# A nanobody against ribosomal protein bS6: design review

## The starting interface

The target was bS6, a protein of the small ribosomal subunit, from Alphaproteobacteria. All structures and binding outcomes described here were computed, and none was measured.

Target sequence: MPLYEHVFISRQDLSNAQAESLVEHFGSVLADNGGKVVDSEYWGLKTMAYKINKNRKGHYAFLKTDAPAPAVQEMERLMRLHDDVMRVMTIKVDEHPEGPSIQMQKREERDNRRERR

Starting nanobody: DVQLVESGGGLVQPGGSLRLSCAASGRPIGFHDLGWFRQAPGKEREFVVAINFLGGTKDAVSLEGRFTISRDNAKNTVYLQINSLRPEDTAVYYCASREIEVEEISEDPEDYDYWGQGTLVTVSS

In silico complex, binder last:
């Protein structure tokens, strides 16, 4: 099946727990339509370079998926209709790299430098 | 990994316009921030303009808005439109990319992971 990566951004007023539960929710949508979430990461509440719907921050979630295109299309459709989701972006990829994303790796490197001080 | 190849450089007259292209390969750039930097002979590399994955842009204030970045994720390509060219714009122009950081657009070359080999723009004096 095709492989995809997704980023979705939810509104800043959600708690971290609420934002993380959206990942589980949309993973279930994908599974109900014949797909699979291979891995996911919650990147946290981030300040954006410009506002989206009057929000200057948003909760970023990252998904690696293995799914037929119709399943991805249905998940995206429901994400765009969801009141808490501000942005959805999907790319098709040839492989899923192992291990944490660059975003999570750079966070770990900053934490290690602070510990050495 | 991402390979970046710039094109569109050349000799132009002052007051003219030029459009540079940066073709990316290896991975889709949809989740990358892209930037343009330049280096004139005998000077340090300087920030020109960048675009994040959401389409937000930031440009160097000293360039007075003459430089505009755009991206076409379907073509895996980023562009630099340069207007009102001046002799001091003569430089090698570099395309750079990084995986998204989701915070601020970076002006710091050290934050960019992938670089093209550059394309020369010469503005006659």
């Amino acid at each position: 099946m095709p492989l995809y990566e997704h980023v979705f951004i939810s509104r800043q007023d959600l708690s971290n727990a609420q934002a993380e539960s959206l990942v589980e929710h949309f993973g279930s949508v994908l599974a109900d339509n014949g797909g699979k979430v291979v891995d996911s990461e919650y990147w946290g509440l981030k300040t954006m370079a410009y506002k989206i719907n009057k929000n200057r921050k948003g909760h970023y979630a990252f998904l690696k998926t293995d799914a037929p295109a119709p399943a991805v299309q249905e998940m995206e459709r429901l994400m765009r209709l969801h009141d808490d989701v501000m942005r959805v972006m999907t790319i098709k990829v040839d492989e899923h790299p192992e291990g944490p994303s660059i975003q999570m790796q750079k966070r770990e490197e900053r934490d290690n430098r602070r510990e050495r001080r | 990994d991402v390979q970046l190849v710039e094109s569109g450089g050349g000799l132009v007259q002052p007051g003219g316009s030029l459009r540079l292209s940066c073709a990316a390969s290896g991975r889709p750039i949809g989740f990358h921030d892209l930037g343009w930097f330049r280096q004139a002979p005998g000077k340090e590399r300087e920030f020109v303009v960048a675009i994040n994955f959401l389409g937000g842009t930031k440009d160097a204030v000293s360039l007075e808005g003459r430089f505009t970045i755009s991206r076409d994720n379907a073509k895996n390509t980023v562009y630099l439109q340069i207007n009102s060219l001046r002799p001091e714009d003569t430089a090698v122009y570099y395309c750079a990319s990084r995986e998204i950081e989701v915070e601020e657009i970076s002006e710091d070359p050290e934050d960019y992971d992938y670089w093209g080999q550059g394309t020369l723009v010469t503005v006659s004096s």

Residues are numbered sequentially along each chain, not by an antibody scheme.

The nanobody began with all three binding loops on the target. In CDR1, Phe31 lay across the target's sheet, including Val7, Met89 and Ile91, while Arg27 paired with target Glu5. In CDR2, Phe53 and Leu54 covered a neighbouring target patch around Tyr50, Tyr60, Arg87 and Met89. CDR3 rested against target Trp43 and Tyr60, and its acidic residues met target Lys46 and, on a helix, Lys106 and Arg110.

## The charged contacts of CDR3

The first candidate, Glu101His, ranked worse than the starting design. Binder Glu101 had formed a salt bridge with target Arg110, which a mostly neutral histidine would be unlikely to replace. The candidate could not be placed reliably, so its contacts were unknown.

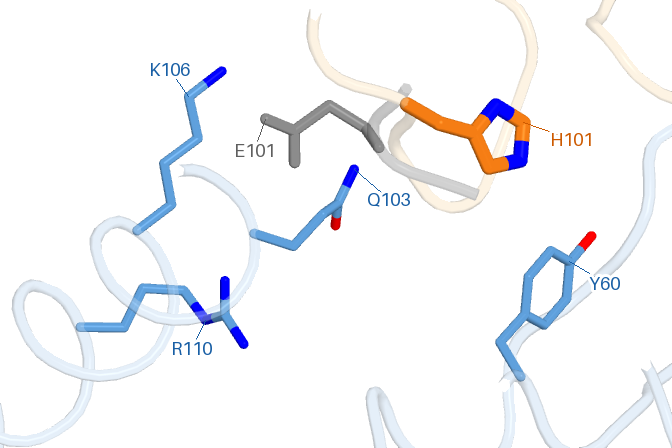
Glu101His near target Lys106 and Arg110, with the old side chain gray, the new one orange and target residues blue. In every panel, a dashed line is a polar contact in that particular model; the text counts only contacts that most of the models share.

Arg27Ser + Glu101Leu + Glu103Gly left predicted binding about the same, and the start remained the working design. Salt bridges to target Glu5, Arg110 and Lys46 disappeared, as did that from binder Asp113 to target Lys106. In exchange, Leu101 packed against target Gln103 and Lys106, and the binder's Val102 backbone hydrogen-bonded to that glutamine. The new contacts may have offset the lost ion pairs.

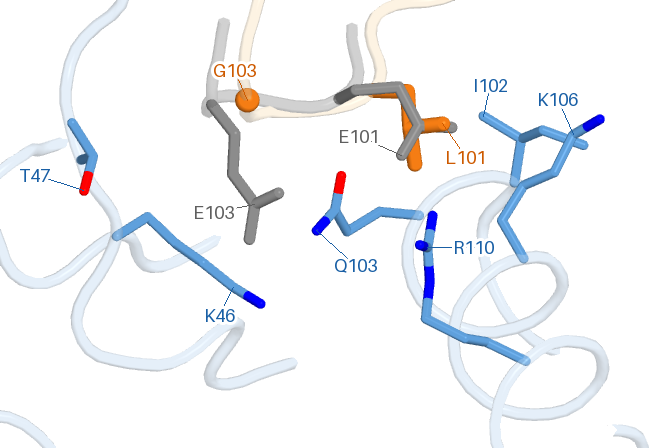
Glu101Leu and Glu103Gly beside target Lys46, Gln103, Lys106 and Arg110.

## The sheet face and the target's Tyr50 loop

With Phe31Leu + Asn52Asp + Ile100Met + Val102Pro, computed binding went up sharply, and this became the working design. Leu31 covered less of the sheet than phenylalanine but kept target Val7 and Ile91. Where Asn52 had only grazed target Tyr50, Asp52 packed against it and formed a hydrogen bond, and binder Gly56 and Ile105 engaged the same tyrosine.

The longer, flexible Met100 kept target Trp43, reached Tyr60 and Gln103, and bonded to the latter through its backbone. Pro102 stayed against target Lys46 and Tyr60 and may have stiffened CDR3. No single edit could be credited with the gain.

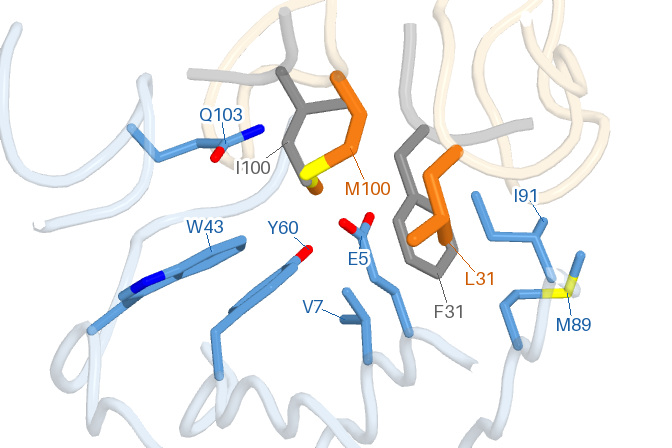
Phe31Leu and Ile100Met with target Val7, Trp43, Tyr60, Ile91 and Gln103.

Asp52Phe + Leu54Glu + Glu99Thr ranked far worse than the working design and gave no dependable pose. The replaced residues had contacted target Tyr50, Arg87 and Ile102, respectively. Phenylalanine could not supply the aspartate's hydrogen bond, and glutamate brought charge to a packing position, so either may have contributed.

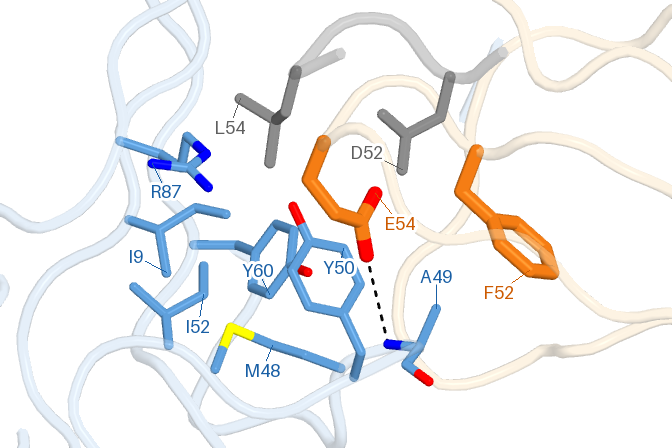
Leu54Glu and Asp52Phe near target Ile9, Tyr50 and Arg87.

Pro28Phe alone made predicted binding much weaker. The proline had sat lightly by target Ile91 and Lys92, whereas the phenylalanine lay against target Phe62, Lys64, Pro97 and Ser101 in a shifted pose. Binder Leu31 moved from target Val7 and Ile91 to Trp43 and Phe62, and Leu54 left target Arg87. The large ring apparently found room at the expense of the existing fit.

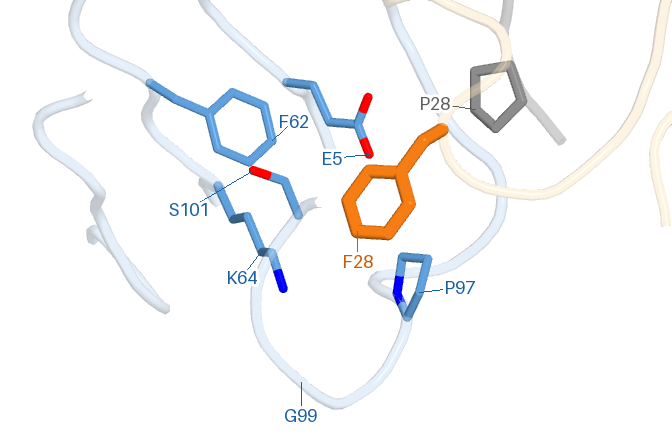
Pro28Phe near target Phe62, Lys64, Pro97 and Ser101, with the old binder laid onto the new pose.

For Asp52His + Leu54Phe + Glu103Ser + Ile105Thr, computed binding fell steeply. Binder Asp52 and Ile105 had both held target Tyr50, while Leu54 met target Arg87 and Glu103 met target Lys46. Disturbing the tyrosine's partners was a plausible cause, but the placement was too uncertain to confirm it.

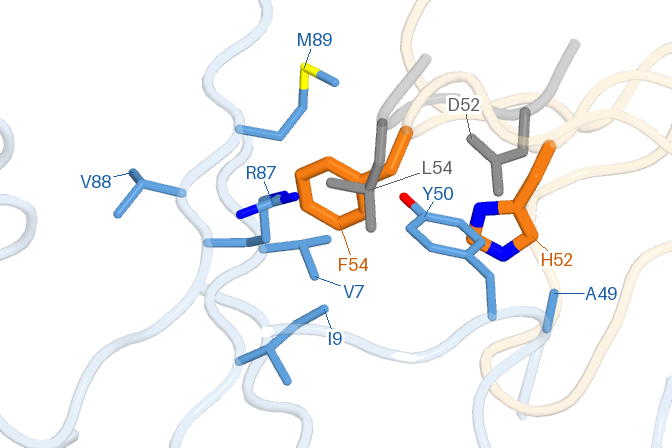
Leu54Phe and Asp52His beside target Tyr50, Arg87 and Met89.

The next candidate, Gly56Ala, ranked far worse. The glycine's backbone hydrogen bond to target Tyr50 gave way to simple packing, and binder Asp52 and Ile105 both lost the tyrosine. That an added methyl group cost so much suggested a need for glycine's small size or backbone freedom.

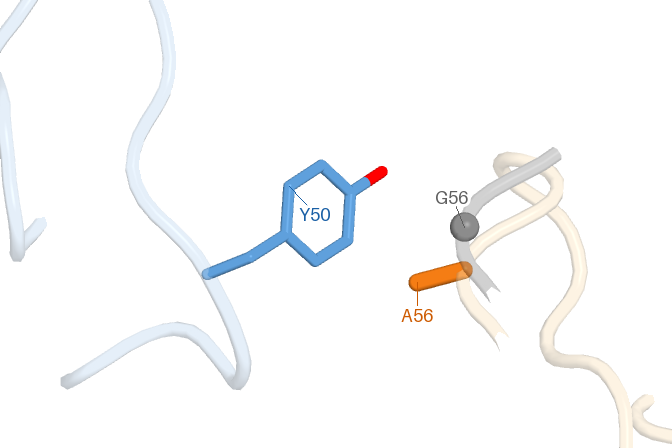
Gly56Ala next to target Tyr50.

Pro28Asn strengthened predicted binding and was carried into the working design. In place of proline's glancing contact, asparagine packed against target Ile91 and hydrogen-bonded to the backbone of target Lys92. A compact amide seemed to suit this strand, adding contact without the displacement seen with phenylalanine.

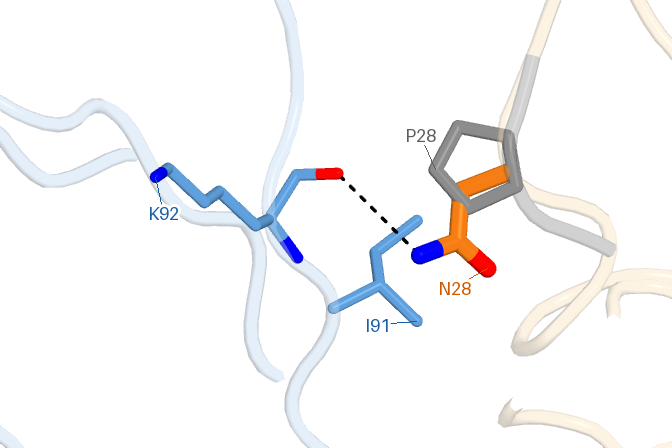
Pro28Asn with target Ile91 and Lys92.

Phe53Leu + Leu54Phe + Glu101Gln sent computed binding far down. Leu53 kept target Val7 and Met89 but lost Tyr60, while Phe54 spread from target Arg87 onto Val7, Ile9, Val88 and Met89. Binder Glu101, by then paired with target Lys106, traded that salt bridge for packing against target Gln103. Binder Asn28 also lost its hydrogen bond, and Gly56 and Ile105 lost their links to target Tyr50. The ring's wider coverage evidently did not compensate.

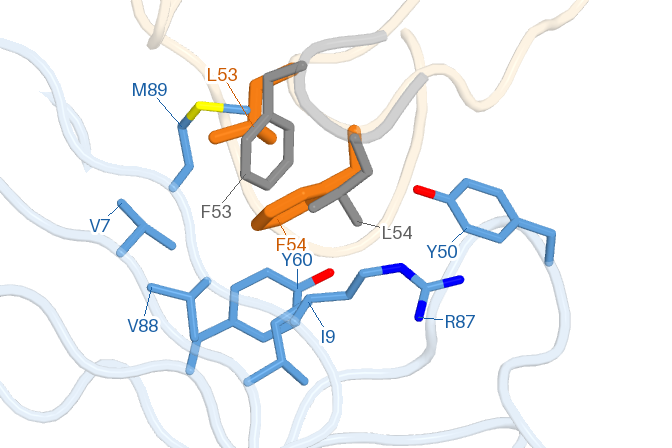
Leu54Phe and Phe53Leu among target Val7, Ile9, Tyr60, Arg87 and Met89.

## CDR3 and the basic helix

Arg98Gln ranked far worse. The arginine had made no stable contact, and glutamine gained a hydrogen bond to target Arg110. However, binder Asp52 came away from target Tyr50, and Asn28 lost its bond to target Lys92. The harm therefore appeared indirect, perhaps through a change in how the loops sat.

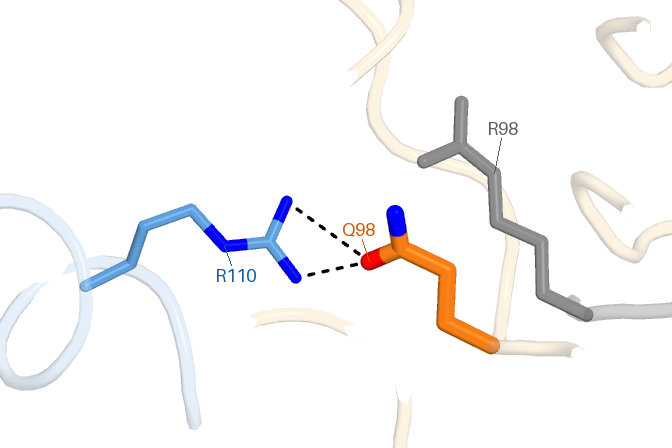
Arg98Gln beside target Arg110.

Arg98Gln + Glu99Pro + Glu104Ile ranked better and became the working design. Gln98 again bonded to target Arg110. Pro99 kept the contact with target Ile102, added Lys106, and bonded to Arg110 through its backbone. Glu104 had merely brushed target Ala49, whereas Ile104 lay against target Arg114. Binder Glu101 and Asp108 gained salt bridges to target Arg114 and Arg117, respectively, although the hydrogen bonds of binder Asn28 and Met100 were lost.

Since Arg98Gln alone had been harmful, the gain depended on one or both accompanying edits. They may have shaped CDR3 so that its remaining acidic groups faced the helix's arginines.

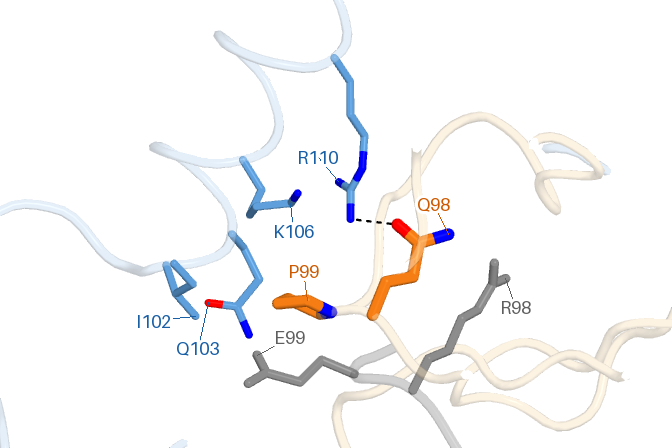
Glu99Pro and Arg98Gln with target Ile102, Lys106 and Arg110.

Predicted binding was much weaker with Leu54Ala + Gln98Leu + Ile104Asp + Asp113Leu. These edits replaced side chains that had packed against target Arg87 and Arg114, hydrogen-bonded to Arg110 and paired with Lys106. No trustworthy pose emerged, and the effects could not be separated.

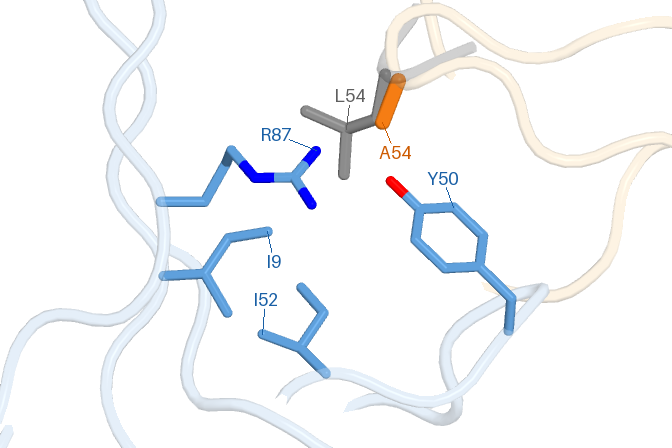
Leu54Ala near target Ile9, Tyr50, Ile52 and Arg87.

## CDR1, the sheet and the acidic end of CDR3

Leu31Arg lowered computed binding greatly and left the pose unresolved. The leucine had nestled among target Glu5, Val7, Met89 and Ile91. Despite the nearby glutamate, this patch was mostly nonpolar, and burying a long, charged side chain there was probably costly.

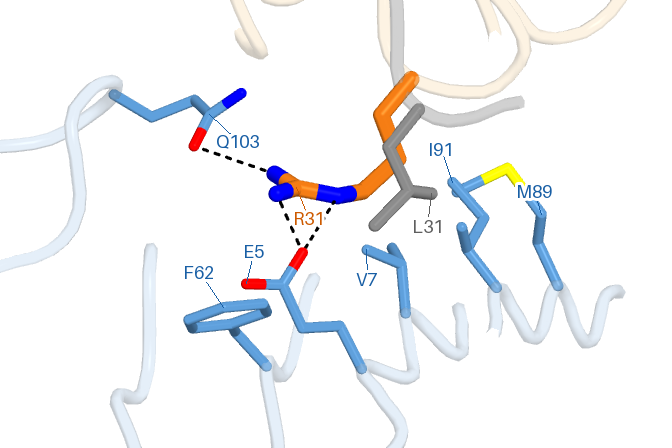
Leu31Arg among target Glu5, Val7, Met89 and Ile91.

Asn28Lys + Ser106Lys + Asp111Val ranked worse. Lys28 only skimmed target Ile91, where asparagine had packed, and binder position 106 stayed peripheral. Binder Asp111 had formed salt bridges with target Arg113 and Arg114, which valine could not make. Binder Gln98, Pro99 and Glu101 also lost contacts with target Arg110. A looser hold on the helix seemed to outweigh gains elsewhere, such as Pro102 reaching target Trp43.

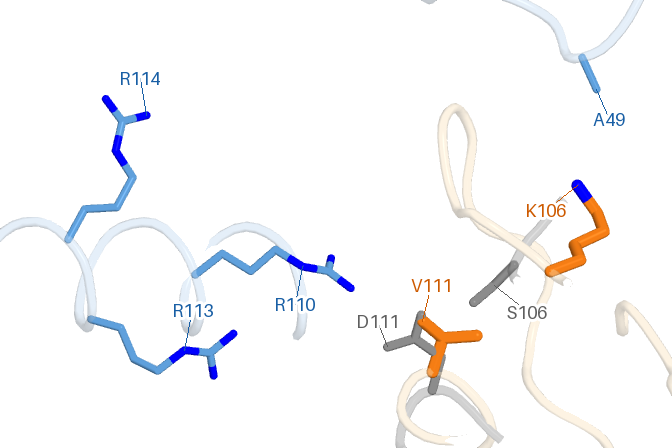
Asp111Val and Ser106Lys with target Ala49, Arg110, Arg113 and Arg114.

Phe53Leu + Glu101Tyr + Asp108Asn + Asp111Gly produced a large drop in computed binding. Removing the acidic side chains eliminated their salt bridges to target Arg110, Arg113, Arg114 and Arg117, although Gly111 made a backbone hydrogen bond to target Arg110. Leu53 lost target Met89, and binder Asp52 and Gly56 lost their bonds to target Tyr50, so the damage extended beyond the helix.

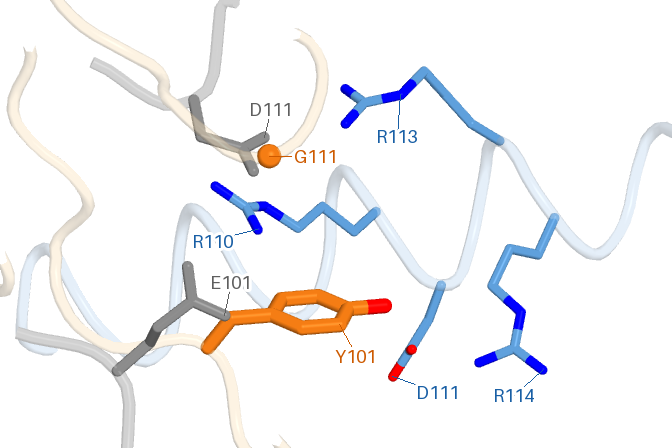
Binder edits Glu101Tyr and Asp111Gly beside target Arg110, Arg113 and Arg114.

The candidate Gly30Met + Leu31Tyr + Gly56Tyr + Asp111Tyr ranked far worse and had no credible placement. It added bulk by target Met89 and Ile91, replaced the glycine bonded to target Tyr50, and removed a charge facing the helix. Given the earlier alanine result, Gly56Tyr was a likely contributor.

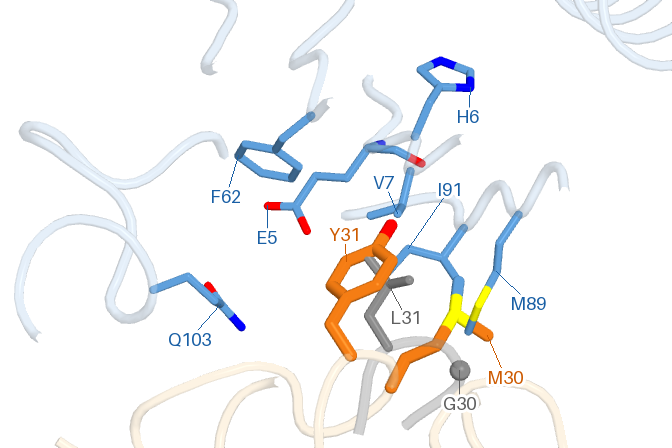
Leu31Tyr and Gly30Met near target Val7, Met89 and Ile91.

With Gly30Leu + Phe53Leu + Asp111Glu, predicted binding was far weaker. Gly30 had lightly touched target Met89 and Ile91, Phe53 had covered target Val7 and Met89, and Asp111 had paired with target Arg113 and Arg114. Glutamate preserved the charge, which pointed to size or shape, but without a reliable pose the cause remained open.

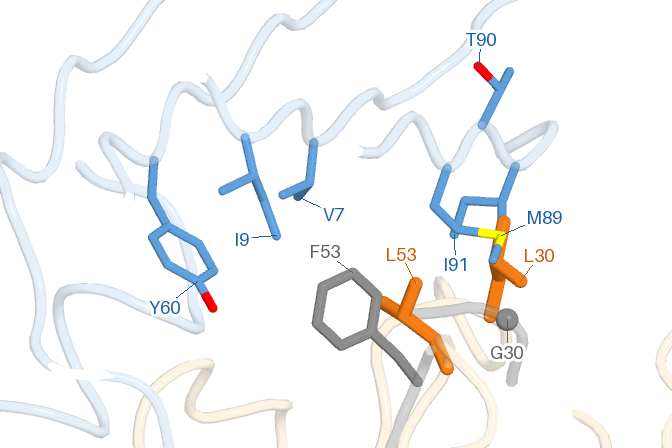
Gly30Leu and Phe53Leu near target Val7, Met89 and Ile91, with the candidate laid onto the earlier design's pose.

## The whole interface

The best design carried Pro28Asn + Phe31Leu + Asn52Asp + Arg98Gln + Glu99Pro + Ile100Met + Val102Pro + Glu104Ile. It ranked far better than the start, and its interface was predicted with confidence.

Final nanobody: DVQLVESGGGLVQPGGSLRLSCAASGRNIGLHDLGWFRQAPGKEREFVVAIDFLGGTKDAVSLEGRFTISRDNAKNTVYLQINSLRPEDTAVYYCASQPMEPEIISEDPEDYDYWGQGTLVTVSS

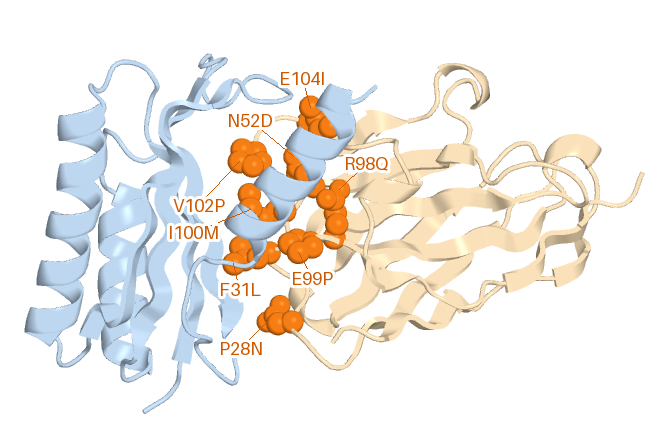
The final complex, with the target pale blue, the binder pale orange and side chains that differ from the start as orange spheres.

On the target's sheet, the predictions favored nonpolar packing from binder Leu31, Phe53 and Leu54, with a compact, polar Asn28 at the edge. Arginine at 31 and phenylalanine at 28 were each strongly disfavored. Every candidate altering 53 or 54 ranked far worse, though always with other edits present. Around target Tyr50, the favored arrangement was a hydrogen-bonding Asp52, a nonpolar Ile105 and glycine at 56, where even alanine was costly.

In CDR3, the predictions favored Met100 and Pro102 against the target's Trp43, Lys46 and Tyr60 patch, and Gln98, Pro99 and Ile104 as a set along the helix, but not Gln98 alone. Binder Glu101, Asp108, Glu110, Asp111 and Asp113 supplied the acidic partners for that helix's lysine and arginines. Some starting salt bridges could be traded for other contacts, but the predictions argued against stripping this acidic stretch, or adding a local contact at the cost of the hold on target Tyr50.